# Interface mutations in a nanobody directed at a HEPN domain protein

A helical surface that mixes charged and aliphatic side chains poses a chemical problem: a binder must cover the nonpolar groups without stripping water from neighbouring charges and leaving them unpaired. The target here, a HEPN domain protein from Lachnospiraceae, presented such a surface. All structures and effects on binding were computed from models of the complex, and none was measured.

Target sequence: MDKEMQELLKYRFDRAVETLEVAKELYASGKFRDSNNRSYYAAFYAIKAIYTIRGLDFKKHKTLLANFNKEYVATEIFPREIGRKISTLALIREQSDYNDFYMASKQESQQQVEIAEELITLVREYLNKEGYIV

Starting nanobody: EVQLVESGGGLVQPGRSLTLSCAASGFTSSIRFMTWYRQAPGKQRELVAFILSGNIYYADSVKGRFTISRDNAKNSIYLQMNSLRPEDTALYYCAAKHLGLLSFLGETDYWGQGTQVTVSS

The two are predicted to dock like this:
């Protein structure tokens, strides 16, 4: 295993965990729109960490999510329902960032935090099974 | 176990500045998430600012006036408070936690005793 690859992977995965902790703090403080944003980015960074194994770094969100769904969700390497949950994260984040009239609720934001945490857990399990320490 | 000690509080006039410090000691190797909260008399505790690695957050009420910073060599964070207002009067707490995956319960592992900031004519 390449030592540089393991370090980069750990760095990228740790960014996902840090972002999730930010989402949780914002949720606990009633900052629901900001929490929704951070929940989405926590998921985004977790998926990005997977592609580190293959030496790929997708910069565009649509490309990253499309490839993940095709290669890891449609193939059932990850549970199929996680694909729908990631789509919900992306929609809720987009509404929270760009729709001035969107009302982010406590219950909705809790759900986004839970989805992001679920995905990060699955990513950790996957990376550990592939022989990486995260 | 980790101990947090705040300092730098005091009585100041509106428009003046203060710098709060929070020093962490003990088993600090995995303490990366550090936060300033404040609690005014009769109010609930509120988030002021936090720092996690390169991620910094400020509450809207303090943006542009407060700056959080970290000195890793001293295991310390600071809160520079400029243009202080009477509504900034509160007991300011430092908090820290170990970065833990899937730990929604027990989000804040360590609390300081607090340092009083009073902004009054």
């Amino acid at each position: 295993m390449d030592k540089e690859m393991q370090e980069l992977l750990k760095y990228r995965f740790d960014r996902a965990v840090e972002t999730l902790e930010v989402a949780k703090e914002l949720y606990a403080s009633g900052k629901f729109r900001d929490s929704n944003n951070r929940s989405y980015y926590a998921a985004f960074y977790a998926i990005k960490a997977i592609y580190t194994i293959r030496g790929l770094d997708f910069k565009k969100h649509k490309t990253l999510l499309a490839n993940f769904n095709k290669e890891y969700v449609a193939t059932e390497i990850f549970p199929r329902e996680i694909g729908r949950k990631i789509s919900t994260l992306a929609l809720i984040r987009e509404q929270s960032d760009y729709n001035d009239f969107y009302m982010a609720s406590k219950q909705e934001s809790q759900q986004q935090v839970e989805i992001a945490e679920e995905l990060i857990t699955l990513v950790r399990e996957y990376l550990n099974k592939e022989g990486y320490i995260v | 176990e980790v101990q947090l000690v705040e300092s730098g509080g005091g009585l100041v006039q509106p428009g003046r500045s203060l710098t709060l410090s929070c020093a962490a000691s003990g088993f600090t190797s995995s303490i990366r998430f550090m936060t300033w909260y404040r609690q005014a008399p009769g109010k609930q505790r509120e988030l002021v600012a936090f720092i996690l690695s390169g991620n910094i957050y400020y509450a809207d009420s303090v943006k542009g006036r407060f700056t959080i910073s970290r000195d890793n060599a001293k295991n310390s964070i600071y809160l520079q408070m400029n243009s202080l207002r009477p509504e900034d009067t509160a007991l300011y707490y430092c908090a820290a936690k170990h970065l833990g995956l899937l730990s929604f319960l027990g989000e804040t592992d360590y609390w300081g005793q607090g340092t009083q900031v009073t902004v009054s004519s």

Residues are numbered sequentially along each chain, not by an antibody scheme. Each step introduced one binder mutation into the parent, meaning the best design up to that point.

## The CDR2 face

In step 1, the binder bearing Asn55→Gln was predicted to hold the target far better than its parent, the starting design. That design could not be placed reliably on the target, whereas the variant set Gln55 against target Val22, with a hydrogen bond to target Arg38. The extra methylene plausibly gave the amide the reach it needed. Gln55 was carried forward.

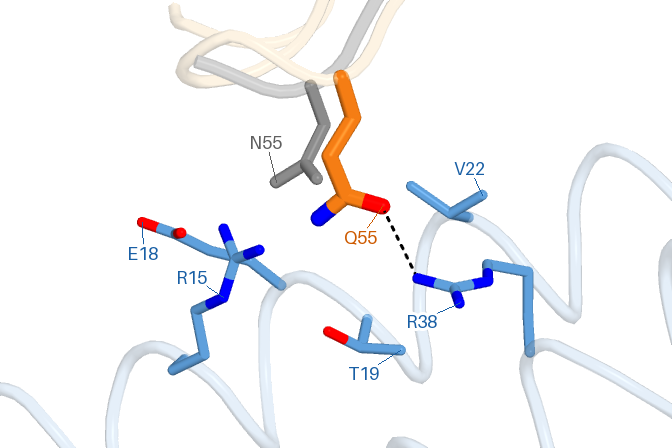
Asn55→Gln, with the old side chain in gray, the new one in orange, and target Arg15, Glu18, Thr19, Val22 and Arg38 in blue. Dashes in these pictures mark polar contacts in a single prediction; the text counts only contacts that most of the models share.

Against the new parent, Phe50→Tyr (step 2) lost heavily on predicted binding. Phe50 had rested on target Val22, Glu25 and Leu26, but the tyrosine variant gave no trustworthy arrangement of the complex. The added hydroxyl may have found neither room nor a polar partner in this largely nonpolar contact. Phe50 was kept.

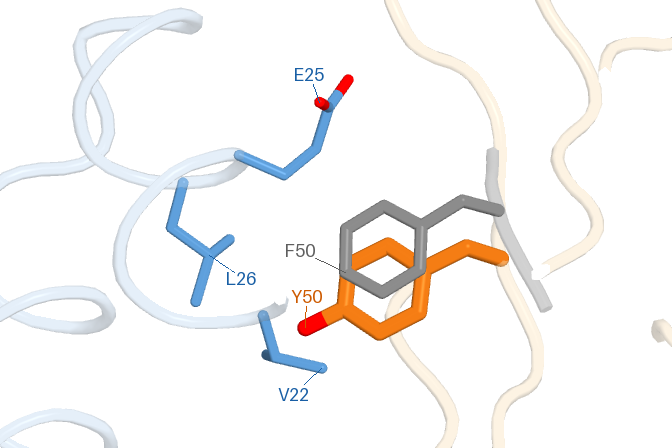
Phe50→Tyr beside target Val22, Glu25 and Leu26.

Modelled binding with Gly54→Glu (step 3) improved. Neither the glycine nor the glutamate touched the target consistently in this comparison, so the contacts did not explain the gain. The Glu54 variant became the parent.

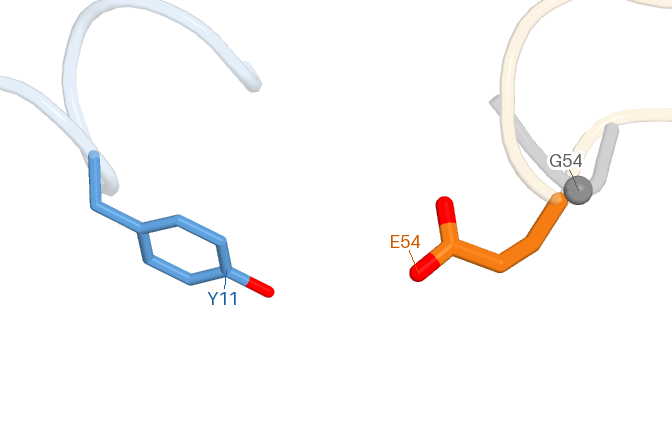
Gly54→Glu, shown with target Tyr11.

In step 4, Phe50→Met diminished the computed affinity and was not retained. Methionine met the same target residues as phenylalanine: Val22, Glu25 and Leu26. The difference probably lay in the quality of packing, since a flexible thioether chain offers a narrower, less ordered surface than a flat ring.

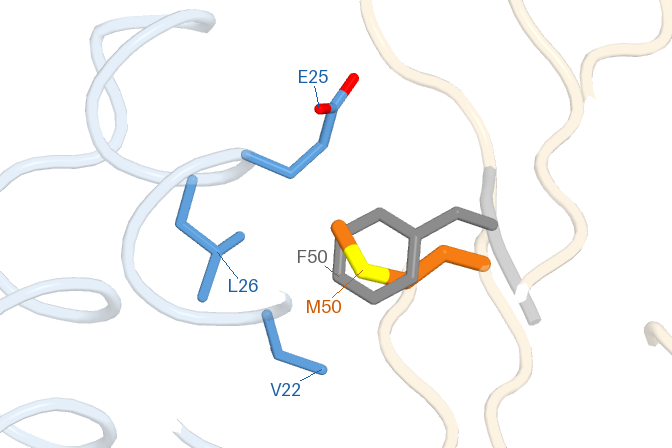
Phe50→Met with target Val22, Glu25 and Leu26.

Following Phe50→Asn (step 5), the modelled complex showed severely impaired binding. With a small amide replacing the ring that had covered target Val22, Glu25 and Leu26, the binder had no well-defined position. Together, these substitutions suggested a need for a large, wholly nonpolar side chain, and Phe50 stayed.

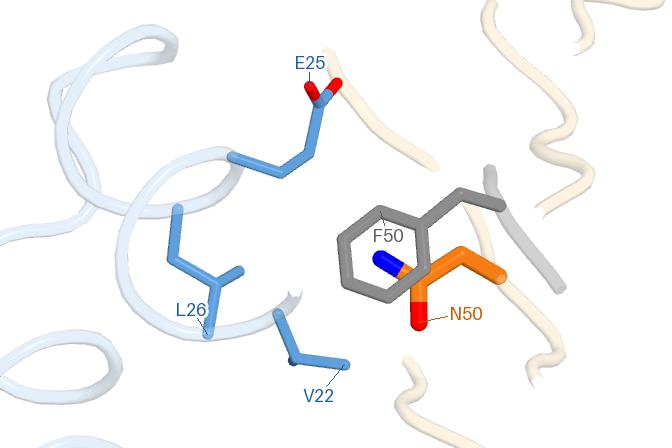
Phe50→Asn and target Val22, Glu25 and Leu26.

With Leu52→Trp (step 6), the predicted interaction was badly undermined. Leu52 had lain against target Glu18 and Val22, while the tryptophan variant could not be positioned with confidence. The indole may have been too bulky for the space beside the helix. The parent kept Leu52.

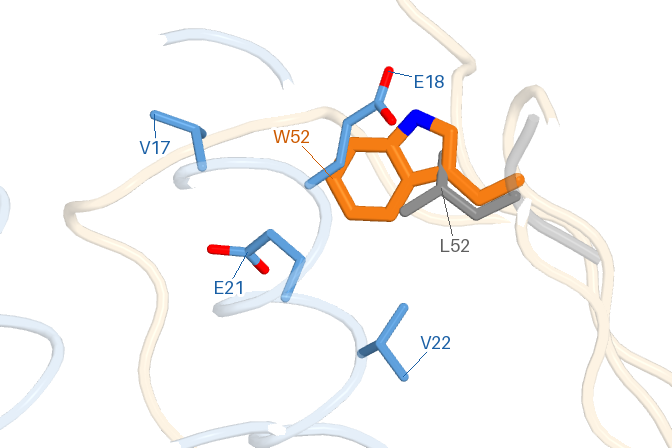
Leu52→Trp near target Val17, Glu18, Glu21 and Val22.

## Position 104 of CDR3

In step 7, the binder bearing Phe104→Met was expected to bind about as well as the parent. Phe104 had only grazed target Lys24 and Glu117, and Met104 made no lasting contact. Elsewhere, binder Tyr57 lost its packing against target Lys31, without evident cost. The mutation was not adopted.

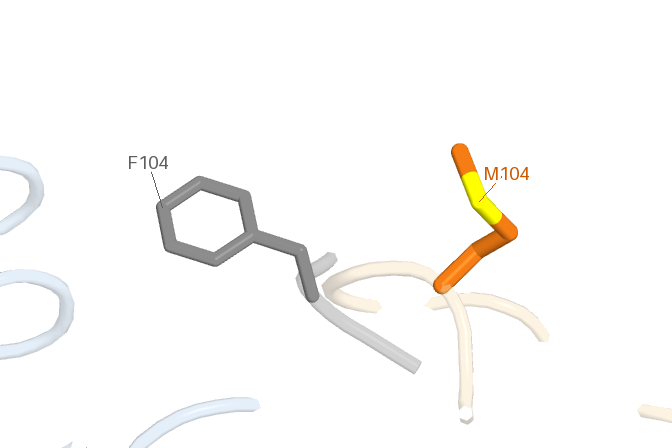
Phe104→Met, with the old binder superposed on the new pose and no target residue close enough to draw.

Against the same parent, Phe104→Ile (step 8) roughly tied on predicted binding. Isoleucine likewise gave up the marginal contacts with target Lys24 and Glu117. The ring thus appeared to contribute little, although it remained in the parent.

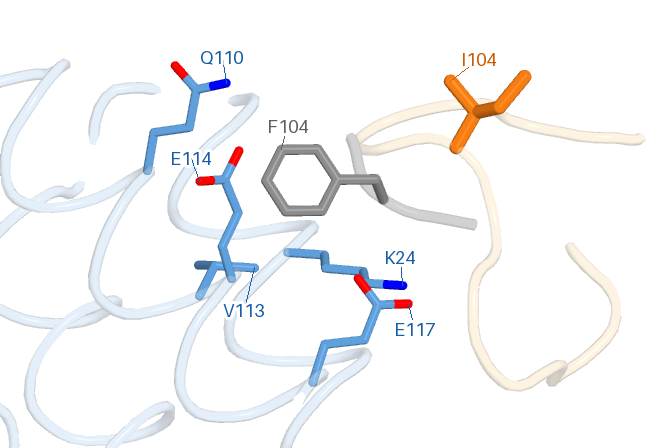
Phe104→Ile with target Lys24, Gln110, Val113, Glu114 and Glu117.

## Position 33 of CDR1

Computed binding with Phe33→Val (step 9) worsened sharply. Phe33 had spanned target Glu21, Val22 and Glu25, whereas valine merely brushed the last of these. Binder Gln55 also lost its hydrogen bond to target Arg38, and binder Tyr57 its contact with target Lys31, suggesting that the ring helped seat CDR2 as well. Valine was not kept.

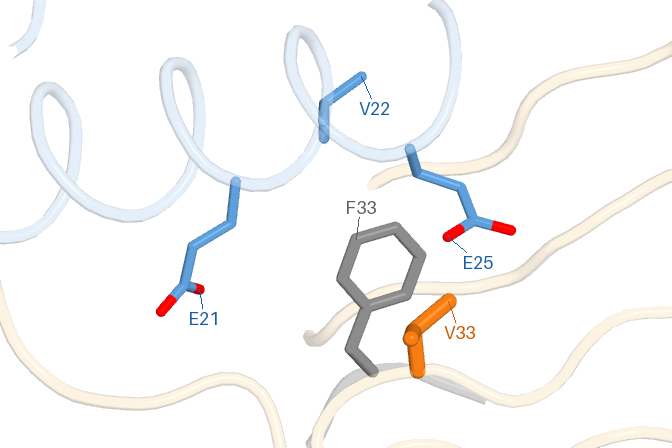
Phe33→Val beside target Glu21, Val22 and Glu25.

In step 10, Phe33→Arg greatly diminished the predicted affinity and was set aside. The packing against target Glu21, Val22 and Glu25 gave way to an uncertain binding mode. Although arginine can pair with glutamates, its flexible, strongly hydrated side chain was presumably a poor cover for the valine between them.

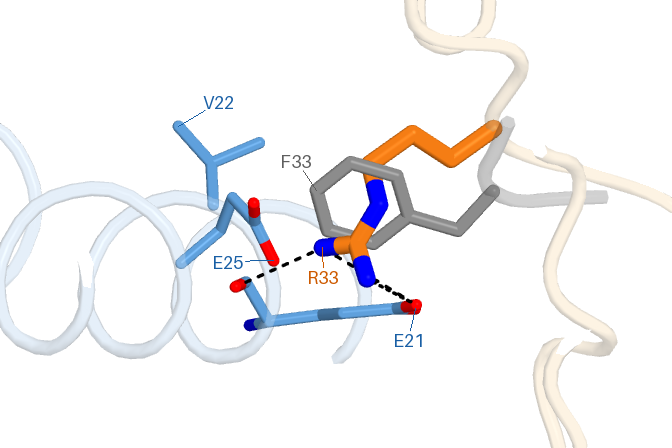
Phe33→Arg with target Glu21, Val22 and Glu25.

Following Phe33→His (step 11), the complex showed far weaker modelled binding. No dependable placement emerged once imidazole replaced the phenyl group over target Glu21, Val22 and Glu25. Histidine is aromatic but smaller and more polar, so the substitutions here implied that both size and hydrophobicity mattered. Phe33 was retained.

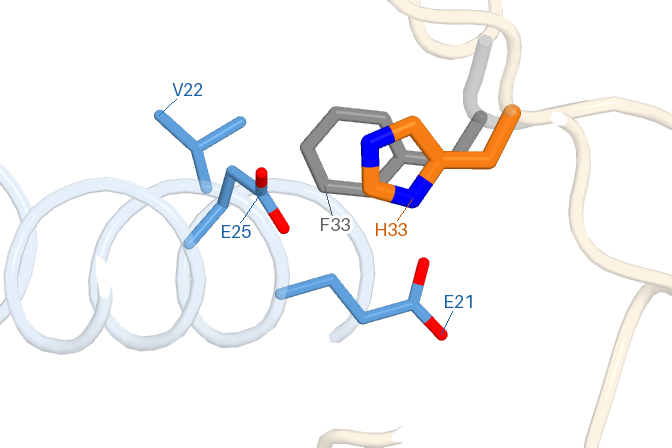
Phe33→His and target Glu21, Val22 and Glu25.

## Along the CDR3 loop

With Leu101→Asp (step 12), the predicted strength of the interaction was essentially undisturbed. Leu101 had covered target Val17 and Ile120, and aspartate made no persistent contact. Binder Leu102 took over both target residues, which probably compensated for the loss. The parent kept Leu101.

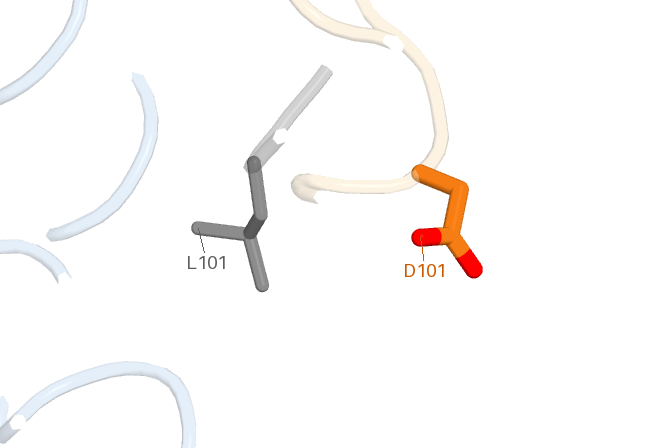
Leu101→Asp, with the old binder overlaid on the new pose and no target residue near enough to show.

In step 13, the binder bearing Ser103→Gly was predicted to hold the target about as well as the parent. The backbone hydrogen bond from Ser103 to target Lys24 gave way to a glancing contact with target Val17, and the binder shifted. Its Phe33 left target Glu21 and Val22, and its Leu99 also left that glutamate. In exchange, the binder's Leu102 backbone hydrogen-bonded to target Arg124, and its Leu105 settled on target Glu21. These changes apparently balanced, and Ser103 stayed.

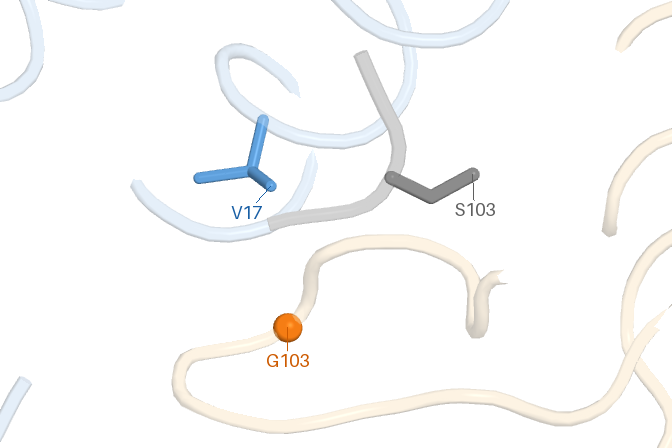
Ser103→Gly and target Val17, with the old binder superposed on the new pose.

Against the parent, Leu99→Val (step 14) won on predicted binding. Leucine had leaned on target Glu21, whereas valine lay against target Glu18, and binder Tyr57 lost contact with target Lys31. The shorter, β-branched side chain may have let the loop fit the helix better, though the contacts alone did not establish this. Val99 was carried forward.

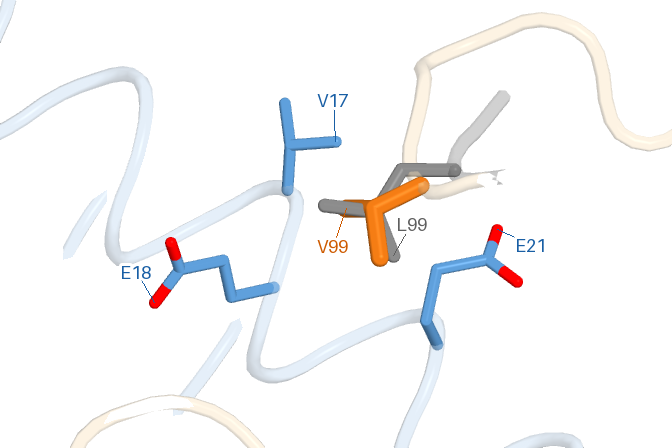
Leu99→Val near target Val17, Glu18 and Glu21.

## The CDR2 and CDR3 flanks

Modelled binding with Tyr57→Met (step 15) worsened greatly. Tyr57 had packed against target Leu26 and Asp34 and hydrogen-bonded to the aspartate. Methionine, which has no side-chain donor, kept only the leucine contact. Loss of the ring, the hydroxyl or both could have accounted for the decline, and Tyr57 was kept.

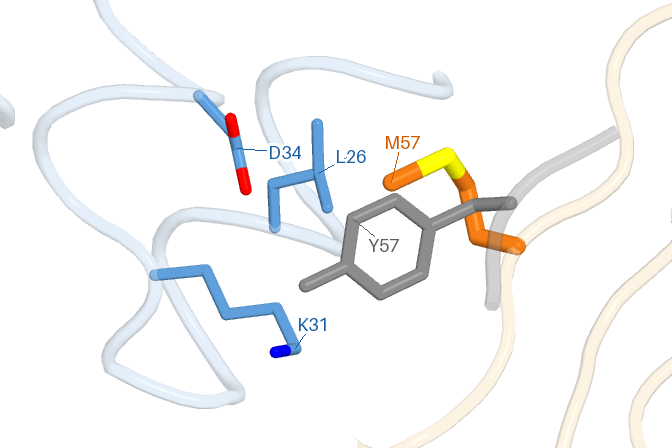
Tyr57→Met with target Leu26, Lys31 and Asp34.

In step 16, Leu102→Gly enhanced the computed affinity. Leu102 had made no stable contact in the parent, but the Gly102 backbone hydrogen-bonded to target Glu117. Binder Arg32 and Val99 gained packing against target Glu18 and Glu21, respectively, and the binder's Ser103 backbone gained a hydrogen bond to target Lys24. Glycine's conformational freedom plausibly let the loop lie closer to the surface. This variant became the parent.

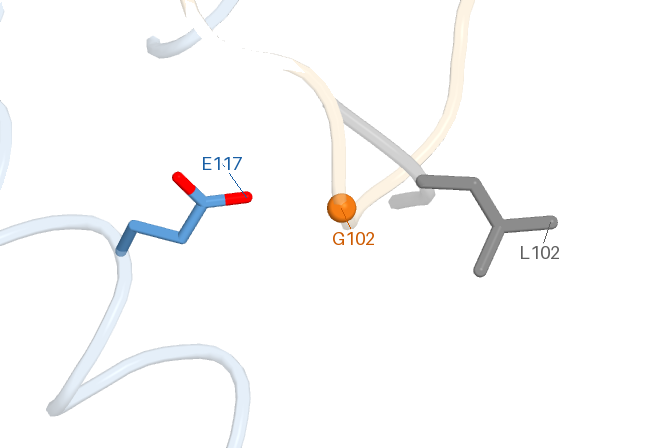
Leu102→Gly beside target Glu117.

Following Glu54→Asp (step 17), the complex showed little change in predicted binding. In this parent, Glu54 formed a salt bridge with target Arg15 but lay close to the like charge of target Glu18. Aspartate preserved the bridge without that close approach, yet brought no clear benefit, suggesting that the repulsion cost little. Glu54 remained.

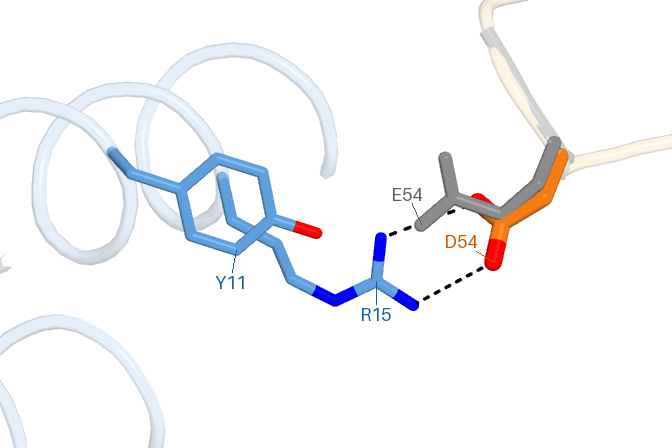
Glu54→Asp with target Tyr11 and Arg15.

With Leu105→Phe (step 18), the modelled interaction was about as strong as before. Leu105 had rested against target Lys24, whereas phenylalanine found no consistent partner. That packing therefore seemed dispensable, but the mutation offered no advantage and was not adopted.

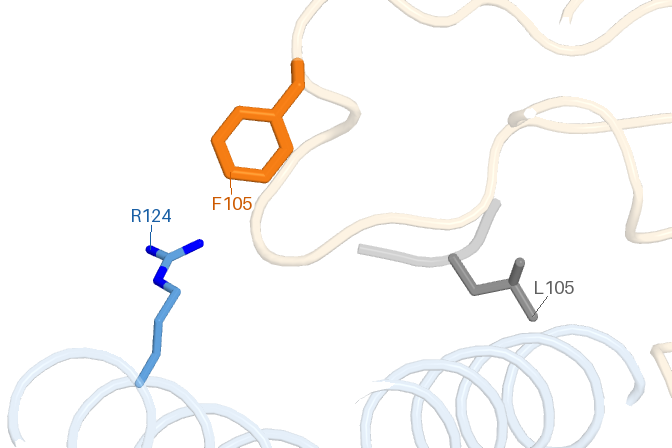
Leu105→Phe and target Arg124, with the old binder overlaid on the new pose.

## The assembled interface

The best design of the series carried Gly54→Glu + Asn55→Gln + Leu99→Val + Leu102→Gly. It was predicted to bind far better than the start, and its interface was modelled with confidence.

Final nanobody: EVQLVESGGGLVQPGRSLTLSCAASGFTSSIRFMTWYRQAPGKQRELVAFILSEQIYYADSVKGRFTISRDNAKNSIYLQMNSLRPEDTALYYCAAKHVGLGSFLGETDYWGQGTQVTVSS

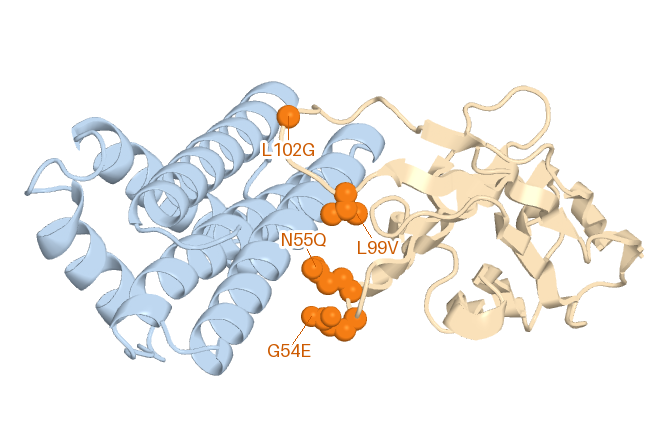
The whole final complex, with the target in pale blue, the binder in pale orange and the side chains that differ from the start as orange spheres.

The predictions favored a nonpolar core, with binder Phe33 and Phe50 covering target Val22 and its helical neighbours, and a modestly sized Leu52 alongside. They also preferred tyrosine to methionine at binder position 57, although the final model retained only its packing against target Leu26.

Around this core, the models favored polar groups able to reach a partner. Binder Gln55 hydrogen-bonded to target Thr19 and Arg38, and either acid at binder position 54 paired with target Arg15. Binder Arg32 and Ser53 engaged target Glu18, while binder Tyr37 and Lys97 engaged target Glu25, but these positions were not varied.

In CDR3, the predictions favored a compact Val99 and a flexible Gly102, and tolerated the substitutions tried at binder positions 101, 103, 104 and 105. The changes to avoid for predicted binding lay in CDR1 and CDR2: shrinking either core phenylalanine or making it more polar, enlarging Leu52 to tryptophan, shortening Gln55 to asparagine, and replacing Tyr57 with methionine.